Editing an antibody Fv against an ANR family transcriptional regulator

An arginine stood out on one helix of the target, an ANR family transcriptional regulator from Pasteurellaceae. In the starting design, both chains of the antibody Fv met around it with acidic and hydrophobic side chains. Every structure and outcome here was computed, and none came from measurement.

Target sequence: MNDELAAISASYAQHNRYQHYAEKAVEAERKGNYKEAQDHWEVAKLSAKKTANRDWAEQRAEFCKRMHNKPF

Starting design: VH: QVQLVQSGAEVKKPGASVKVSCKASGYNFTRSLINWVRQAPGQGLEWMGEIITFSDFAYYDEKFQGRVTMTRDTSISTAYMELSRLRSDDTAVYYCARVLLKDSFTLDYWGQGTTVTVSS VL: DIQMTQSPSFLSASVGDRVTITCRASQSVDIYLAWYQQKPEKAPKRLIYKASNLQSGVPSRFSGSGSGTEFTLTISSLQPEDFATYYCQQDGGDSLTFGQGTKLEIK

Computed backbone of the complex, before any changes:
Amino acid sequence: MNDELAAISASYAQHNRYQHYAEKAVEAERKGNYKEAQDHWEVAKLSAKKTANRDWAEQRAEFCKRMHNKPF
Amino acid sequence: QVQLVQSGAEVKKPGASVKVSCKASGYNFTRSLINWVRQAPGQGLEWMGEIITFSDFAYYDEKFQGRVTMTRDTSISTAYMELSRLRSDDTAVYYCARVLLKDSFTLDYWGQGTTVTVSS
Amino acid sequence: DIQMTQSPSFLSASVGDRVTITCRASQSVDIYLAWYQQKPEKAPKRLIYKASNLQSGVPSRFSGSGSGTEFTLTISSLQPEDFATYYCQQDGGDSLTFGQGTKLEIK
């Protein structure tokens, strides 16, 4: 029976705001739109419930900020 | 100074849609989110969702998914909330409010509110 | 999602009194809690953000404290213009949820 998977899915749905914004940030990174990516990672950071996600989003936002500020 | 000015009061029949506007001034509109919150007569505050102003990307409270659409037009610094298939319990004051990316997901400045009345 | 419970729901107090309103979260919201004041027929006004930071232009008689699951708003010396309904709001979860409100009446 997949009751444990259903419970995990329901618990994961409670965190979908972070995933919602993080996926948008990742999409922007892939396209090289680092300012857009930075901005979405900042929103994802604010919506993160888990410390690991918040730290990850912060690190990605800083990475995207540095990439955007590159002179070339 | 920061200001959010909303469109005027609306009277609607059940089954119709309403679109409320929220024009921002006094700050860089694209460095924020706009949230929509409603308040039924004599009731508390109910969060409806948010729109990212620098991209046309919204996140809705589950209660309103399928009936609400949030958009924005950056050329006129205006956010919009459209609620469809209205029913009498959608009668409320609808507020727009600003979230700055640097602070938190809290609402530092609010529009004046738009009264929407849904009646037969 | 995260439920916010305020107490008391209704409070009557005199000018000059110290008033404390509490807000409890069903799970930790860290410091991600705000307080709002709403006067009749007016939009809410943010008083406090991130538990204890006073919004610019808000009188210093207002203060906030707490973290995790329990938070307080304190008015150190109640003034006649403080008649309003007060709401807490968490922003640590997937939905932004408000407490049910505390209506403060001035005698």

Numbering runs sequentially along each chain, not by an antibody scheme, which makes that arginine target R17. Each variant was built from the current lead, the best design so far, and compared with it.

Variant 1. Heavy-chain I52->K and S55->Q changed two residues of CDR-H2. The isoleucine had rested against target Y21 and V43, and the serine had hydrogen-bonded to target H40. Predicted binding dropped steeply, and the starting design remained the current lead. No reliable pose emerged, though burying a charge in a hydrophobic spot was one plausible cost.

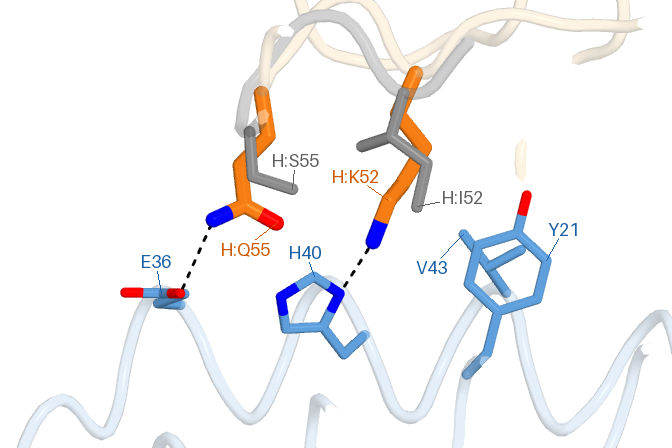
Heavy-chain I52->K and S55->Q near target Y21, E36, H40 and V43, with old side chains gray, new ones orange and target residues blue. Throughout, dashed lines are the polar contacts of just the one model drawn; the text follows the consensus of the predictions, so the two can differ.

Variant 2. Heavy-chain I52->Y enlarged the residue facing target Y21 and V43. Light-chain D94->R reversed the charge of a CDR-L3 residue that had touched target H15 and R17, hydrogen-bonded to the R17 backbone and formed a salt bridge with target K49. The pair made for a worse predicted binder and was dropped. The pose was uncertain, so crowding by tyrosine and repulsion of arginine both remained possible causes.

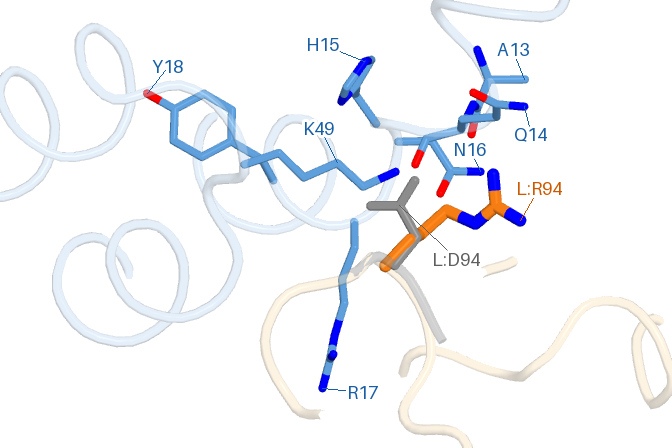
Light-chain D94->R, laid onto the earlier pose, near target H15, N16, R17 and K49.

Variant 3. Heavy-chain F57->T removed a CDR-H2 ring lying against target H20, Y21 and K24, while heavy-chain S104->T altered a CDR-H3 residue that grazed target L46. The modelled interface became stronger, and both edits entered the current lead. Heavy-chain T57 kept the ring's partners and added a hydrogen bond to target H40, suggesting that a small polar residue suited this histidine-lined patch. Heavy-chain T104 still only grazed the target, and heavy-chain Q65 gained a hydrogen bond to target Q14. Neither edit was tested alone.

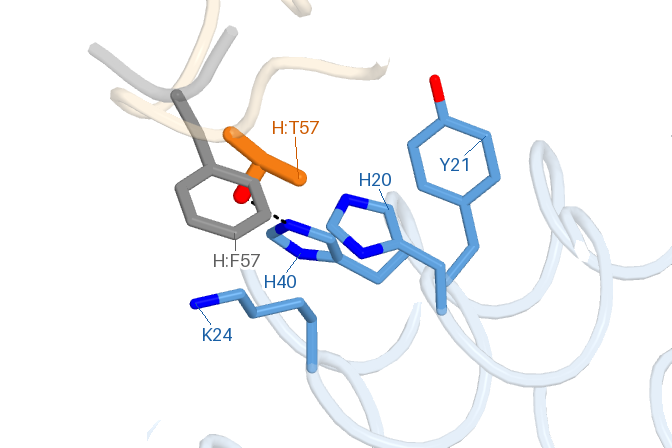
Heavy-chain F57->T among target H20, Y21, K24 and H40.

Variant 4. Heavy-chain E50->A removed a CDR-H2 carboxylate that had formed a salt bridge with target R17 and a hydrogen bond with target Y21. Heavy-chain T57->F restored the ring where threonine had bonded to target H40. With these edits, the binder was predicted to fall far short of the current lead, which stayed. No dependable pose was found. Since the starting design had docked with that phenylalanine, the missing glutamate was the likelier cause.

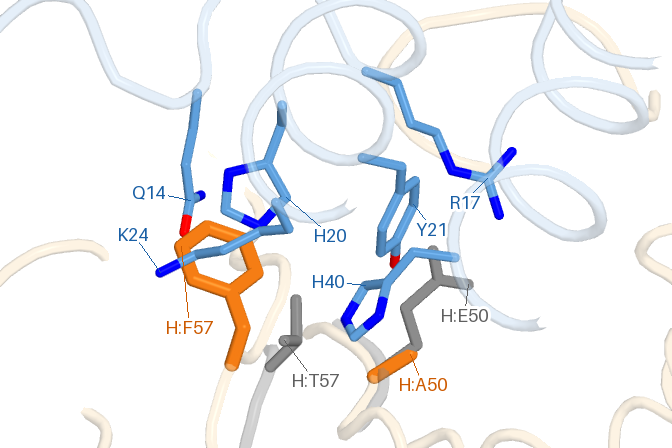
Heavy-chain T57->F and E50->A, laid onto the earlier pose, near target R17, H20, Y21, K24 and H40.

Variant 5. Heavy-chain I52->L reshaped the side chain against target Y21 and V43, and heavy-chain F105->L shrank a CDR-H3 residue spanning target R17, V43, L46 and S47. The expected effect was stronger binding, and both edits were carried forward. Heavy-chain L52 added target H40 to its partners, while heavy-chain L105 kept only target L46. Heavy-chain E50 and L101 gained packing against target Y21 and E42, respectively, and contacts with target Q14 disappeared. Together, the leucines may have let the loops settle more comfortably against the helices.

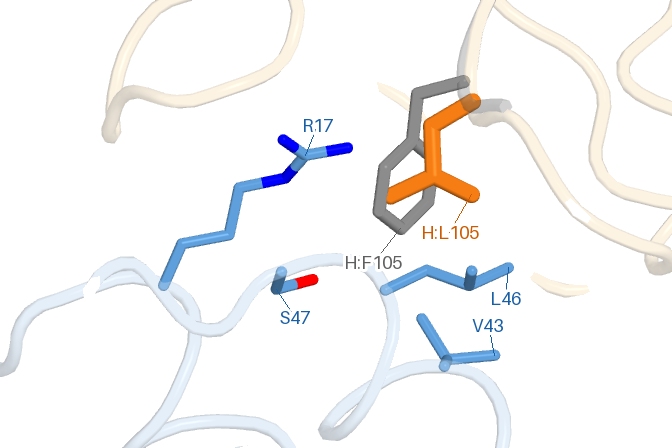
Heavy-chain F105->L beside target R17, V43, L46 and S47.

Variant 6. Heavy-chain E50->F replaced the partner of target R17 and Y21, and light-chain L96->Y replaced a CDR-L3 leucine touching target R17. Computed binding fell sharply, and neither edit was kept. The antibody adopted a different pose, in which the phenylalanine brushed target Y21 and the new tyrosine hydrogen-bonded to it. That bond apparently could not make up for the lost salt bridge.

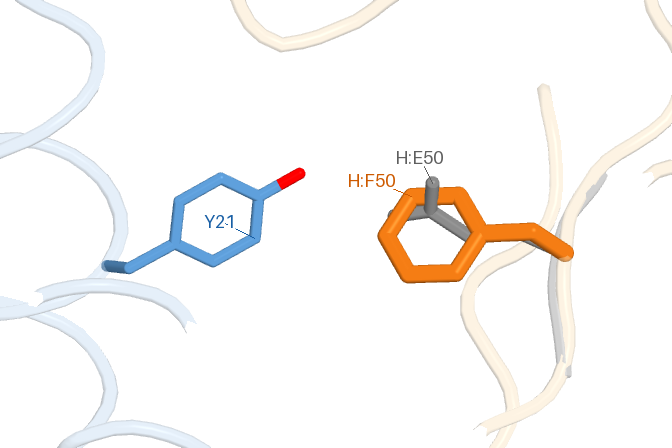
Heavy-chain E50->F near target Y21, with the old binder laid onto the new pose.

Variant 7. Heavy-chain S55->H replaced the serine bonded to target H40, and light-chain D30->Y changed a CDR-L1 residue with no stable target contact. These made for an essentially unchanged predicted binder, so the current lead stood. The histidine lay against target E36, D39 and H40 and hydrogen-bonded to D39, while the tyrosine found no lasting partner. Heavy-chain R31 lost its salt bridge to target D39, so gains and losses may have cancelled.

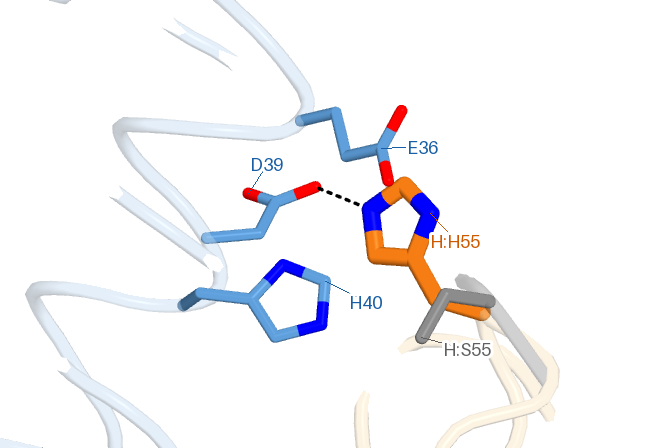
Heavy-chain S55->H beside target E36, D39 and H40.

Variant 8. Heavy-chain L105->Y enlarged the residue on target L46. Light-chain D94->K replaced an aspartate that lay against target N16 and R17 and bonded to the R17 backbone. The modelled interface became much weaker, and the edits were discarded. The tyrosine reached target R17, but the lysine made only glancing contacts, and heavy-chain S55 lost its bond to target H40. As in variant 2, a positive charge may have been unwelcome here, though an aromatic edit again accompanied it.

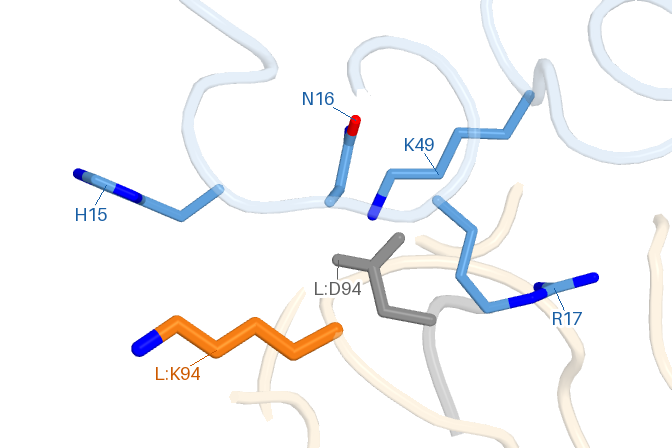
Light-chain D94->K near target H15, N16, R17 and K49.

Variant 9. Heavy-chain E50->Y and D103->F exchanged two acids for rings. The first had bonded to target R17 and Y21, while the second, in CDR-H3, had skimmed target L46. The expected effect was far weaker binding, and the current lead stayed. No convincing pose formed, plausibly because tyrosine could offer a hydrogen bond but no charge to pair with the arginine.

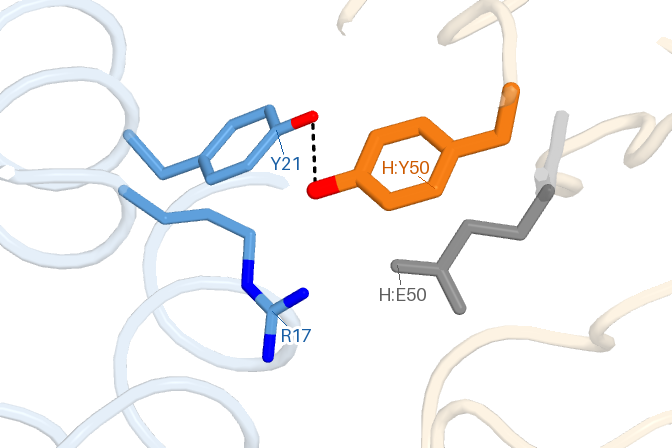
Heavy-chain E50->Y beside target R17 and Y21.

Variant 10. Heavy-chain E50->I made the partner of target R17 and Y21 hydrophobic, and light-chain L96->Y again replaced the leucine touching that arginine. Predicted binding dropped a long way, and both edits were left behind. The complex had no trustworthy pose. The resemblance to variant 6 suggested that an aliphatic group was no better a substitute for glutamate than a ring, although both variants shared the light-chain tyrosine.

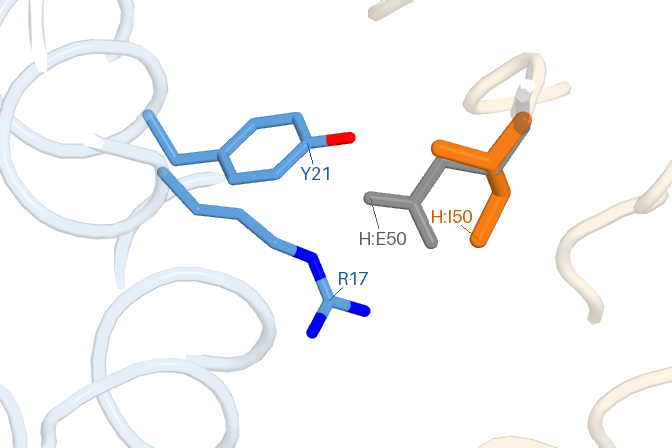
Heavy-chain E50->I, laid onto the earlier pose, near target R17 and Y21.

Variant 11. Heavy-chain E50->I, at the same contact with target R17 and Y21, came with heavy-chain Y59->H. This CDR-H2 tyrosine had covered target N16, R17, H20 and Y21 and bonded to the R17 backbone. The edits made for a much worse predicted binder and were not retained. Once more the pose was unresolved, and the recurring loss of glutamate was the simplest explanation.

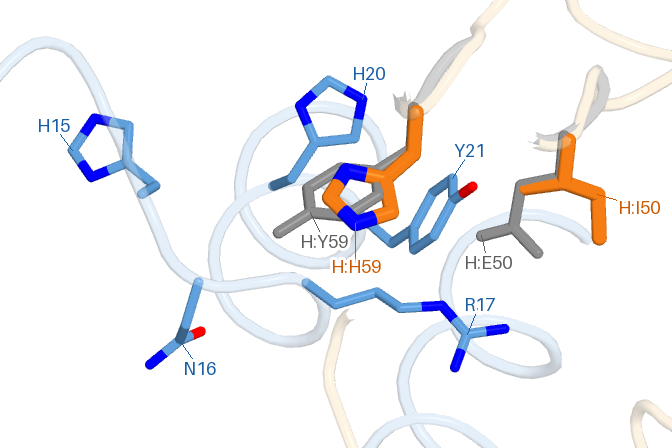
Heavy-chain Y59->H and E50->I, laid onto the earlier pose, near target N16, R17, H20 and Y21.

Variant 12. Heavy-chain L105->R put a charge where leucine had touched target L46, and light-chain G92->D added an acid where CDR-L3 had brushed target S47 and K49. The modelled interface became neither clearly stronger nor weaker, leaving the current lead in place. Light-chain D92 and D91 formed salt bridges with target K49 and R17, respectively. The new arginine held onto target L46 and bonded to its backbone, but sat near target R54. That repulsion, with lost packing by heavy-chain L101, may have offset the gains.

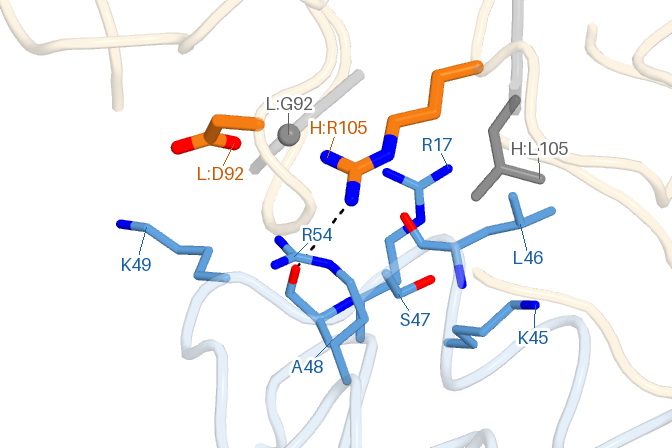
Heavy-chain L105->R and light-chain G92->D near target R17, L46, S47, K49 and R54.

Variant 13. Heavy-chain Y59->L removed the ring covering target N16, R17, H20 and Y21, and heavy-chain L105->W enlarged the residue on target L46. With both included, the binder was predicted to underperform the current lead and was set aside. The tryptophan reached target R17, Y21, V43, L46 and S47, but the leucine lacked the tyrosine's backbone hydrogen bond. Heavy-chain R31 and L33 also lost hold of target D39 and V43, respectively. Broader contact at one position may have come at its neighbours' expense.

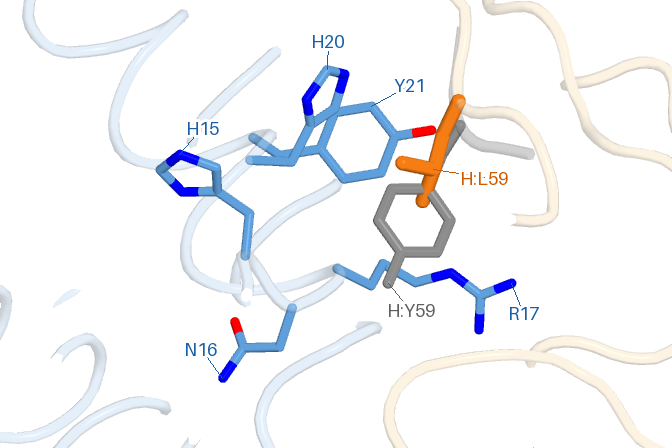
Heavy-chain Y59->L beside target N16, R17, H20 and Y21.

Variant 14. Light-chain D30->E lengthened an acid with no regular target partner, and light-chain L96->K replaced the leucine against target R17. The expected effect on binding was about nil, and the current lead was kept. The glutamate formed a salt bridge with target R54, while the lysine stayed against target R17 despite their like charges. The two effects may have balanced, or both may have been small.

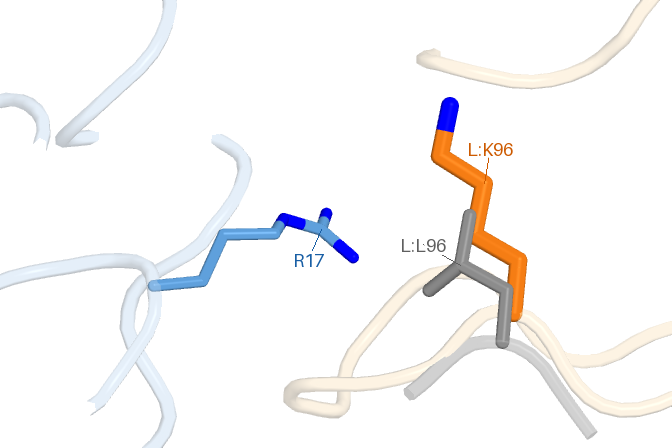
Light-chain L96->K beside target R17.

Variant 15. Heavy-chain F54->L replaced a CDR-H2 ring resting on target D39 and H40, and light-chain L96->K again changed the residue against target R17. The modelled interface became stronger, and both edits joined the current lead. Heavy-chain L54 now lay against target K35 and E36, heavy-chain S55 reached target E36, and heavy-chain L52 and L101 reached target D39. The smaller side chain may have allowed this repacking, although it was never tested alone. The lysine's position near target R17 offered no explanation for the gain.

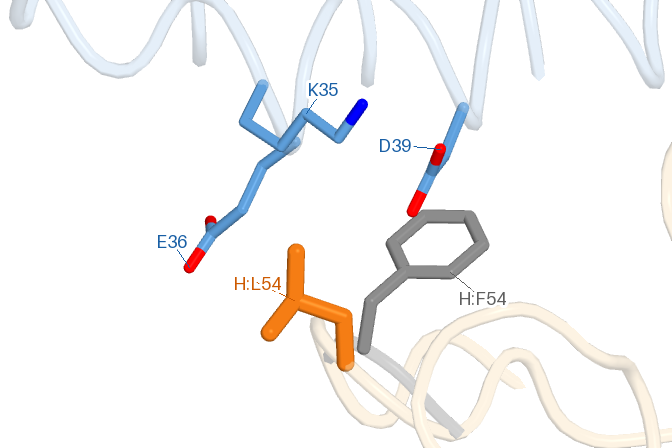
Heavy-chain F54->L near target K35, E36 and D39, with the old binder laid onto the new pose.

Variant 16. Heavy-chain S55->M replaced the serine touching target E36 and bonded to target H40, while light-chain Y32->L changed a CDR-L1 residue grazing target L46 and R54. Predicted binding fell heavily, and the edits were dropped. Methionine touched both of the serine's partners without the hydrogen bond, the new leucine had no stable contact, and heavy-chain L52 slipped off target Y21. Losing a compact polar contact may have unsettled CDR-H2, but either edit could have contributed.

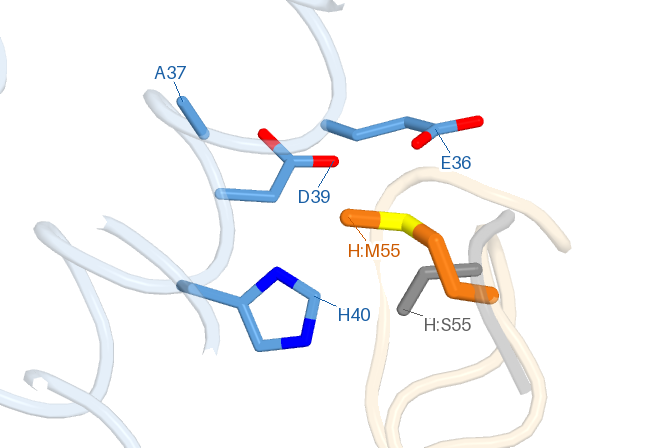
Heavy-chain S55->M near target E36, A37, D39 and H40.

Variant 17. Heavy-chain T30->D changed a CDR-H1 residue that skimmed target D39, and heavy-chain K102->G removed a CDR-H3 side chain that brushed target E42 and L46. They made for a roughly unchanged predicted binder and were not carried forward. Light-chain Y32 gained a hydrogen bond to target R54, but both edited positions remained peripheral, which probably limited their influence.

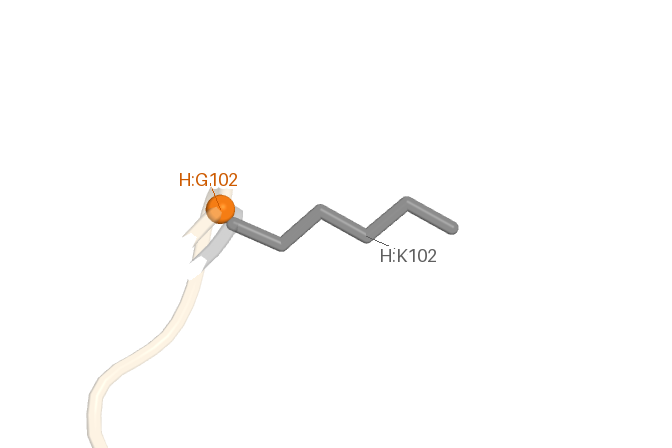
Heavy-chain K102->G, with no target residue close enough to be drawn.

The best design overall was variant 15, predicted to bind far better than the start and modelled with a confident interface. It carried heavy-chain I52->L, F54->L, F57->T, S104->T and F105->L, together with light-chain L96->K.

Final design: VH: QVQLVQSGAEVKKPGASVKVSCKASGYNFTRSLINWVRQAPGQGLEWMGEILTLSDTAYYDEKFQGRVTMTRDTSISTAYMELSRLRSDDTAVYYCARVLLKDTLTLDYWGQGTTVTVSS VL: DIQMTQSPSFLSASVGDRVTITCRASQSVDIYLAWYQQKPEKAPKRLIYKASNLQSGVPSRFSGSGSGTEFTLTISSLQPEDFATYYCQQDGGDSKTFGQGTKLEIK

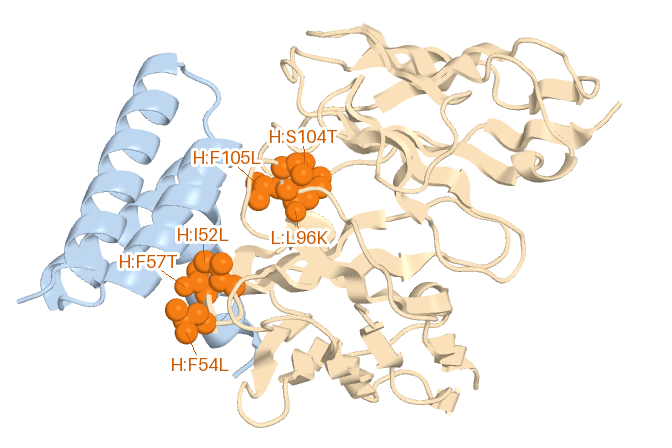
The final complex, with the target pale blue, the binder pale orange and side chains that differ from the start as orange spheres.

The predictions favored an interface built around target R17 and Y21. Heavy-chain E50 supplied a carboxylate for both, heavy-chain Y59 covered them with an aromatic ring, and light-chain D94 bonded to the arginine's backbone. Every variant that replaced one of these fared worse, and always far worse when the glutamate went, although each carried a second edit.

Along the target helix bearing K35 to L46, the predictions favored moderate hydrophobic side chains, with leucines at heavy-chain 52, 54 and 105. Small hydroxyl-bearing residues at heavy-chain 55 and 57 provided hydrogen bonds to target H40, though histidine was tolerated at 55.

With the caution due to paired edits, the predictions argued against a positive charge at light-chain 94, lysine or tyrosine at heavy-chain 52, long flexible side chains at heavy-chain 55 and large rings at heavy-chain 105. Charge alone was an incomplete guide: lysine at light-chain 96 was accommodated beside target R17, while variants with new salt bridges to target K49 or R54 brought no net predicted gain.